Side-chain swaps in a minibinder against a phosphate-binding protein

The target is the phosphate ABC transporter substrate-binding protein from Oceanicoccus, or possibly one domain of it: MKMNTAYLRRLSLTCISCLLFSAAHAEVSVVVHPNIDMSNISPAQASNIFLGKTKTLPNGKLVIPIDQERSSDVRNEFYKKLVNKNQNQLNAYWARQVFTGKSQPPNQVSNDDEVKLLVADNPSMIGYINSSAVDASVKVLLRIP

The starting design is a 63-residue minibinder: MSVDERGEEYLNEVEAELPPRLIRRFRAFREIFYRRLARYRGGDRERLFELGQTFVYNEFLAQ

Computed backbone of the complex, before any changes:
Amino acid sequence: MKMNTAYLRRLSLTCISCLLFSAAHAEVSVVVHPNIDMSNISPAQASNIFLGKTKTLPNGKLVIPIDQERSSDVRNEFYKKLVNKNQNQLNAYWARQVFTGKSQPPNQVSNDDEVKLLVADNPSMIGYINSSAVDASVKVLLRIP
Amino acid sequence: MSVDERGEEYLNEVEAELPPRLIRRFRAFREIFYRRLARYRGGDRERLFELGQTFVYNEFLAQ
Repeated sequence: MKMNTAYLRRLSLTCISCLLFSAAHAEVSVVVHPNIDMSNISPAQASNIFLGKTKTLPNGKLVIPIDQERSSDVRNEFYKKLVNKNQNQLNAYWARQVFTGKSQPPNQVSNDDEVKLLVADNPSMIGYINSSAVDASVKVLLRIP
Repeated sequence: MSVDERGEEYLNEVEAELPPRLIRRFRAFREIFYRRLARYRGGDRERLFELGQTFVYNEFLAQ
């Protein structure tokens, strides 16, 4: 009598592409001059300032928002996270505001470094940068994760 | 071409194709556009033109 033994070895090399949903949430910081007499603002207050709906900080001081250029990735993150607008929706918003006589879009600068230079030199200016770009030259009023 | 020249050419082309019912409103927009363009400088003029094209599309062409 003979017993048959069959060895079945399955080596499944599945290259599972771990789609690491890299939650690379580039946190955005709203920044002002370090000597501003405020510790924070709300997302709603920031929204009103950057959409041109109000011209003052909650402390009553005049505030001038600084935007980044359309090519800036931090601009996309900022407006999507803060007000749920992509660049096309933001352009449509400003087109309507401008040509119905309500307000003008903020002046634009190229990147985080230019925002920091302007804000550090001008106590009435408010901007946004990647949180990773924050240093002692600016004060953070709001973090948008 | 300058923003002034491109703006003029673009707006003339749009106006020529608009239905009669929109012409008065479109010409009112053109007046606002030229007034604002006169106050803008440098790269701000280019941005104003882009916003103008967006407004024209949304208010006059996509209807």

The site centres on a helical stretch of the target carrying N91, A92, W94, A95, R96, V98, F99 and T100, with R70, R75 and the loop from Q104 to Q108 nearby. At the start, the binder's F29, I32 and F33 on helix 2 and L48 and F55 on helix 3 gather around target F99. Binder L51, T54 and E59 lie along the same target helix, and binder R47 reaches the loop.

All structures and binding outcomes here are computed, not measured. Each variant is made from the running best and compared with it.

Problem. Had the binder carried A16->E + P19->N, would it hold the target more firmly?

Solution. No, it is predicted to hold about as firmly as before. Position 16 is in helix 1 and position 19 in a loop, and neither keeps a lasting contact with the target, before or after. The starting design remains the running best.

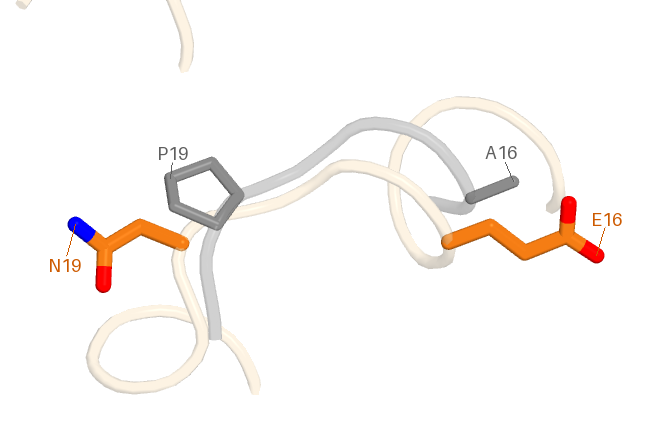
A16->E + P19->N, with old side chains gray and new ones orange; target residues, blue in close-ups, are too distant to appear here. In every panel, a dashed line is a polar contact in that particular model; the discussion ignores those that don't recur across predictions.

Problem. If you tried L51->F, what would you anticipate for binding?

Solution. A predicted decline. L51, on helix 3, nestles against target N91, W94 and A95. With phenylalanine there, the binder cannot be placed reliably. The rigid ring may fit poorly in a space that suits a branched side chain. Leucine stays.

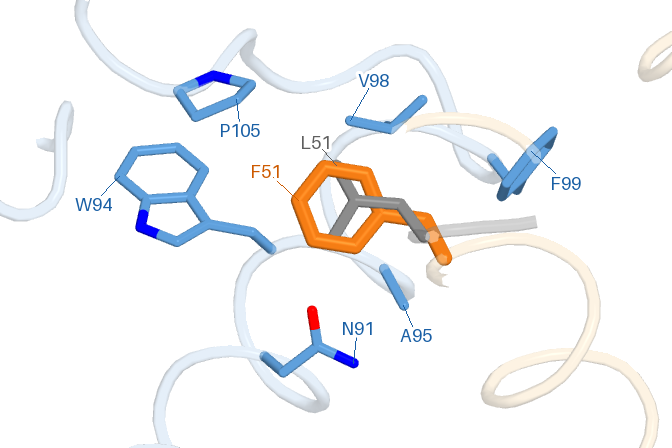
L51->F beside target N91, W94 and A95.

Problem. Would the F55->Y variant be a stronger or a weaker candidate?

Solution. Neither; it seems equivalent in the prediction. On helix 3, either ring lies against target A95, R96 and F99, and the added hydroxyl finds no evident partner. The swap is not kept.

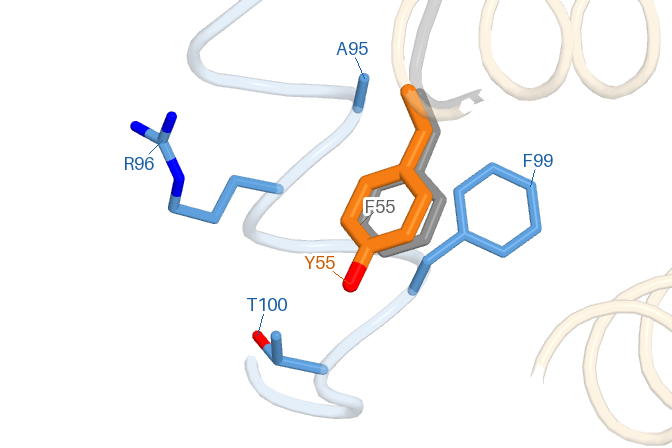
F55->Y beside target A95, R96 and F99.

Problem. Would R36->H + G52->S disrupt binding?

Solution. No, it enhances predicted binding. On helix 2, R36 only grazes target V98, G101 and Q104, whereas histidine settles against V98. On helix 3, serine rests on target F99, which glycine hardly reaches. Binder T54 also gains a hydrogen bond to target N91. Closer packing plausibly helps, though neither swap can be credited alone. This becomes the running best.

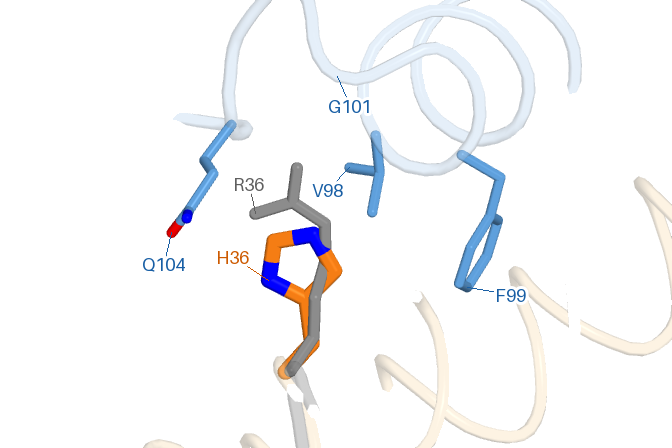
R36->H beside target V98, F99, G101 and Q104.

Problem. With R39->I + L51->F, would the binder hold on more firmly?

Solution. No, far less firmly, by prediction. The variant replaces a helix 2 arginine that brushes target Q104 and the leucine lying against target N91, W94 and A95, and it has no dependable pose. L51->F is suspect because it hurts on its own, but R39->I may add to the damage. Both are dropped.

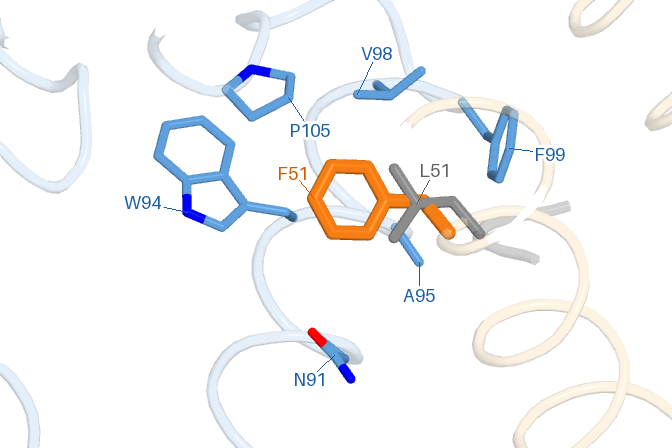
L51->F among target N91, W94, A95 and F99.

Problem. What would you expect from F55->Y now that the binder carries H36 and S52?

Solution. A predicted improvement. The ring still touches target A95, R96 and F99, and binder T54 loses its hydrogen bond to target N91, so the contacts do not explain the gain. Since the same swap is neutral in the starting design, its value may depend on its neighbours, such as S52 one helical turn away. Y55 joins the running best.

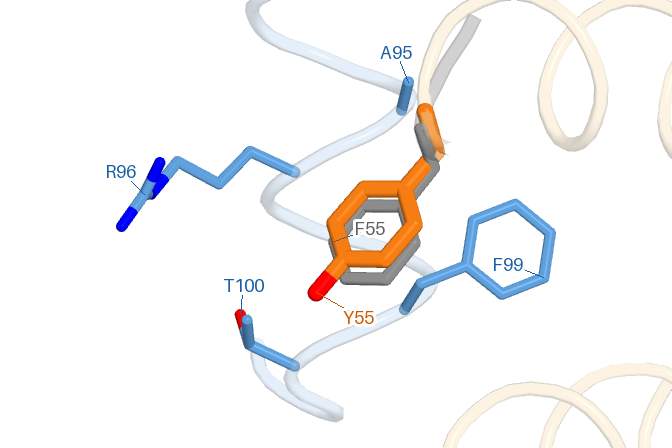
F55->Y with target A95, R96, F99 and T100.

Problem. Would L51->S + E59->W make a stronger or a weaker candidate?

Solution. Much weaker, the prediction suggests. In the running best, L51 leans on target W94 and A95, and E59, further along helix 3, forms a salt bridge with target R96. The variant's placement is uncertain. Serine offers little nonpolar surface and tryptophan has no charge to pair with arginine, so either could be costly. Neither is kept.

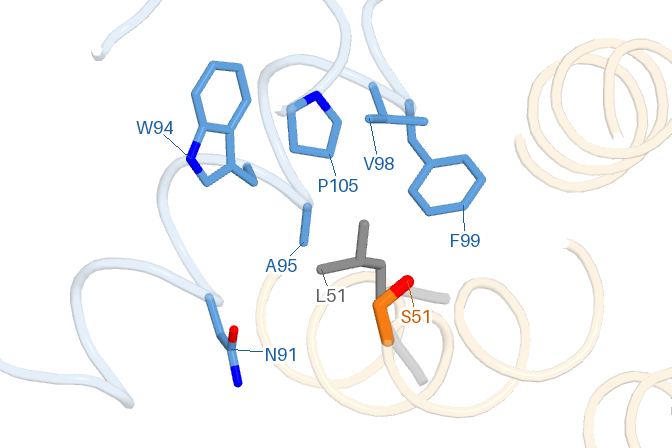
L51->S, overlaid on the earlier design's pose, near target N91, W94 and A95.

Problem. Would F29->I + L51->W disrupt binding?

Solution. Yes, modelled binding is severely disrupted. One swap removes a helix 2 ring from beside target F99, and the other puts the largest side chain where leucine meets target W94 and A95. No trustworthy pose emerges, so lost ring contact and crowding are only possible causes. The running best stands.

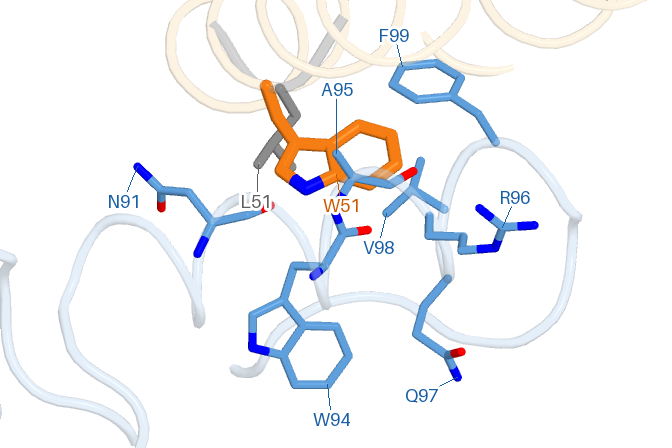
L51->W, overlaid on the earlier design's pose, near target W94, A95 and F99.

Problem. Given H36->Q + R47->Y, would the binder grip the target more firmly?

Solution. Yes, the predicted grip is firmer. R47, on helix 3, touches target P105 and Q108 but holds its positive charge near that of target R75. Tyrosine is neutral, lies against target R70 and P105, and hydrogen-bonds to target R75 and N91. At binder position 36, glutamine keeps contact with target V98, gives up histidine's bond to that residue's backbone and its contact with target F99, and bonds to target Q104. Relief of charge repulsion is an attractive explanation, but the swaps are not tested apart. Both are carried forward.

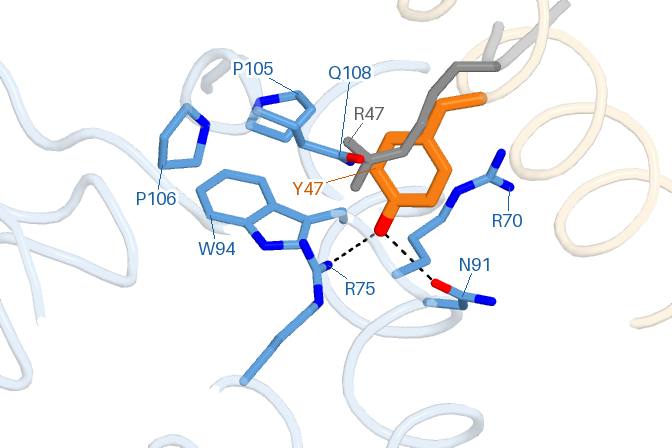
R47->Y among target R70, R75, N91 and P105.

Problem. If you tried Y40->K, what outcome would you anticipate?

Solution. An improvement in computed binding. In the loop after helix 2, tyrosine simply rests against target Q104, while lysine donates a hydrogen bond to it. A flexible polar side chain may suit this edge of the site better, even though binder Y47 loses its bond to target N91. K40 enters the running best.

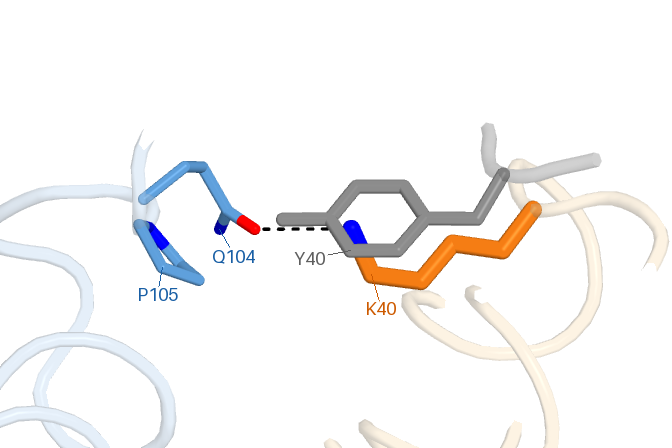
Y40->K beside target Q104 and P105.

Problem. Is the S52->N + Y55->F variant a stronger or a weaker candidate?

Solution. Far weaker, as modelled. Binder residue 52 still meets target F99, and residue 55 still meets target A95, R96 and F99, so the contacts leave the drop unexplained. Asparagine's larger polar amide may sit badly against an aromatic ring. The variant is set aside.

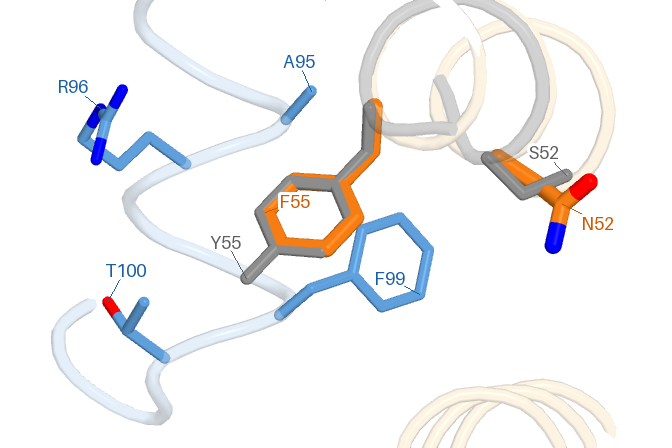
S52->N + Y55->F beside target A95, R96 and F99.

Problem. Would F33->I disrupt binding?

Solution. Yes, predicted binding falls sharply. F33 presses on target F99 from helix 2, and the shorter isoleucine scarcely reaches it. New hydrogen bonds from binder D44 to the backbone of target Q108 and from binder Y47 to target N91 apparently cannot replace the contact between rings. F33 stays.

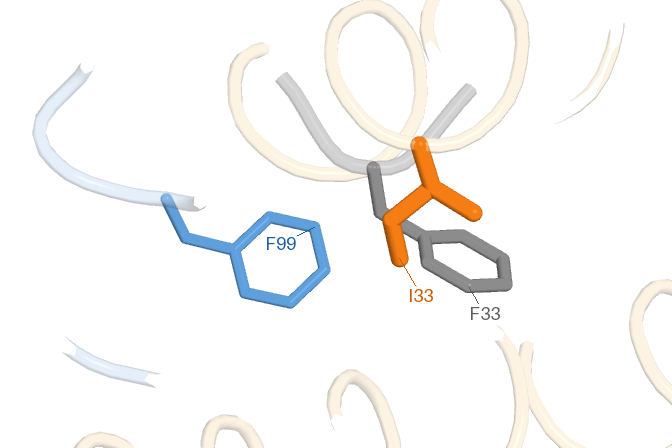
F33->I beside target F99.

Problem. Had the binder carried L48->A + L51->F, would it hold on more firmly?

Solution. No, it is expected to hold far less firmly. These helix 3 leucines cover target F99 from position 48 and target N91, W94 and A95 from position 51. The variant cannot be positioned with confidence, and shrinking one side chain does not appear to make useful room for enlarging the other. Both leucines remain.

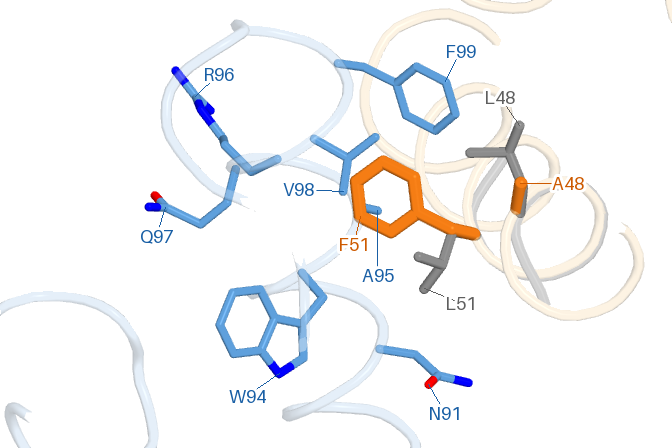
L48->A + L51->F, overlaid on the earlier design's pose, near target N91, W94, A95 and F99.

Problem. What would you anticipate from Q36->R + Y55->F?

Solution. A decline in predicted binding. Arginine touches target Q104 but lacks glutamine's hydrogen bond to it and contact with target V98. Phenylalanine keeps target A95 and F99 but loses R96, and binder T54 leaves target A92. These losses seem to outweigh new hydrogen bonds from binder D44 and Y47 to target Q108 and N91, respectively. Neither swap is kept.

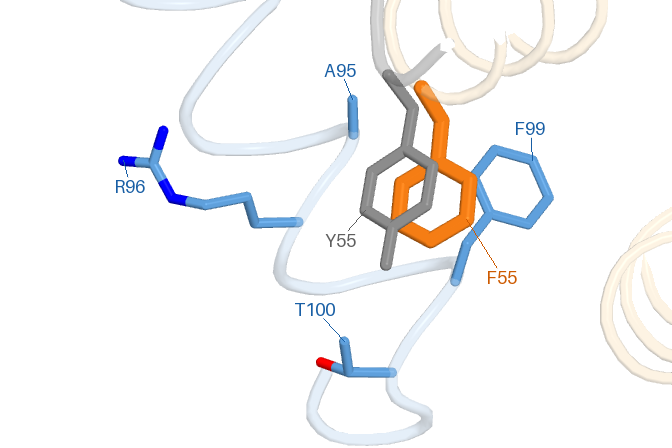
Y55->F beside target A95, R96 and F99.

Problem. Would S52->A + Y55->F give a stronger or a weaker candidate?

Solution. Neither; the prediction is about the same. Alanine touches target F99 as serine does, and phenylalanine keeps target A95, R96 and F99. This variant differs from the much poorer S52->N + Y55->F only at binder position 52, which points to asparagine as the trouble there, probably through its size. The running best keeps S52 and Y55.

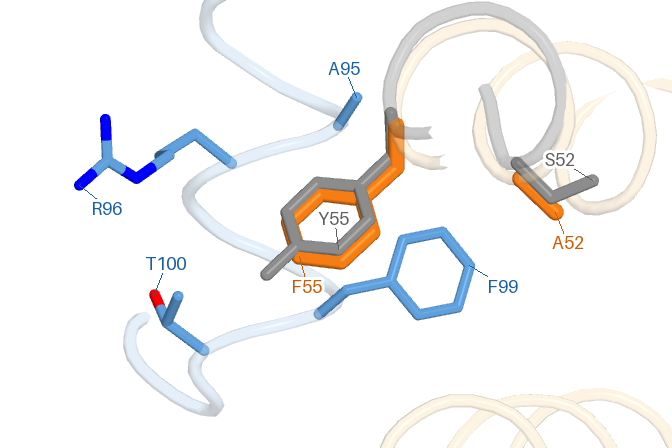
S52->A + Y55->F beside target A95, R96 and F99.

Problem. Would L51->W + Y55->L disrupt binding?

Solution. Yes, badly, according to the prediction. The swaps add bulk opposite target N91, W94 and A95 and remove the ring spanning target A95, R96 and F99. No reliable pose remains to inspect, but the result fits the other losses that accompany replacing binder L51. The running best is unchanged.

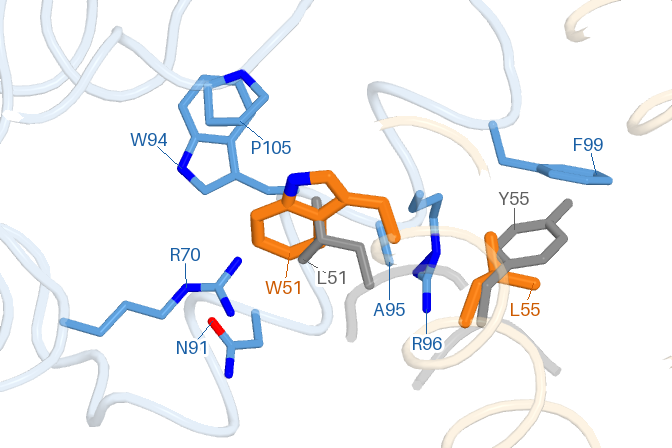
L51->W + Y55->L among target N91, W94, A95, R96 and F99.

Problem. With L48->F, would the binder hold the target more firmly?

Solution. No, less firmly, as computed. Phenylalanine keeps leucine's contact with target F99 and also reaches V98. However, binder Q36 trades its packing against target V98 for a bond to that residue's backbone, and binder Y47 loses its hydrogen bond to target R75. The extra bulk may unsettle nearby contacts, and L48 stays.

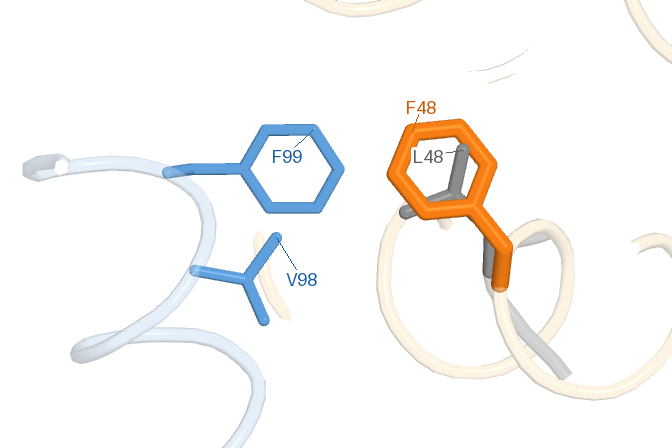
L48->F beside target V98 and F99.

Problem. If you tried F33->V, what would you expect?

Solution. A large predicted decline. Valine still touches target F99, while binder T54 loses target A92 and binder Y47 gains a hydrogen bond to target N91. Taken with the isoleucine result, this suggests that position 33 needs a broad ring against target F99. Both replacements also branch close to the backbone, which suits a helix less well. The swap is dropped.

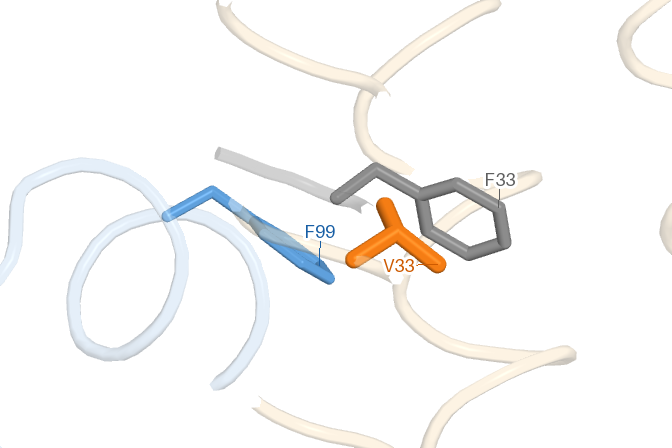
F33->V beside target F99.

The best design overall carries R36->Q + Y40->K + R47->Y + G52->S + F55->Y and is predicted to bind far better than the start. Its sequence is: MSVDERGEEYLNEVEAELPPRLIRRFRAFREIFYRQLARKRGGDREYLFELSQTYVYNEFLAQ

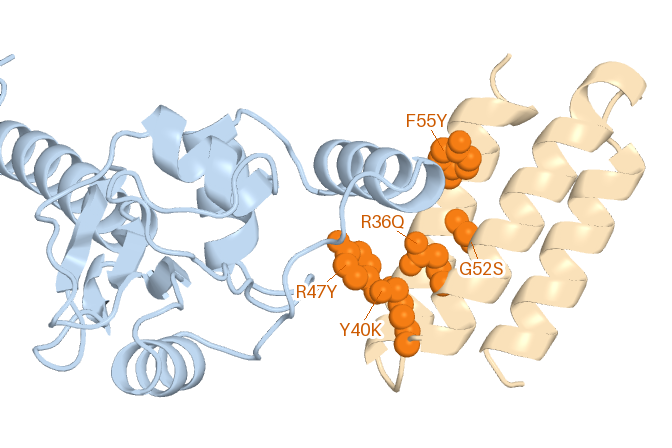
The final complex, with the target pale blue, the binder pale orange and the side chains that differ from the start as orange spheres.

What, then, does this target want from a binder? The predictions favor a close hydrophobic collar around target F99, built from binder F29, I32, F33, L48 and an aromatic ring at 55, where tyrosine matches or beats phenylalanine. Position 33 does best with its ring, 48 with leucine over phenylalanine, and 52 with something small, such as serine or alanine. Leucine is favored at 51, against target N91, W94 and A95, since every variant replacing it fares worse.

Around that core, the predictions favor polar partners: binder Q36 and K40 bonding to target Q104, and a neutral Y47 bonding to target R75, though Q36 and Y47 arrive only as a pair. The confidently modelled final interface also pairs binder E50 and E59 with target R70 and R96, respectively, although neither salt bridge is tested alone.

The predictions argue against bulky rings at binder positions 48 and 51, short branched side chains at 33, asparagine at 52, and probably a positive charge beside target R75. In these variants, extra hydrogen bonds at the rim do not make up for poorer packing at the centre.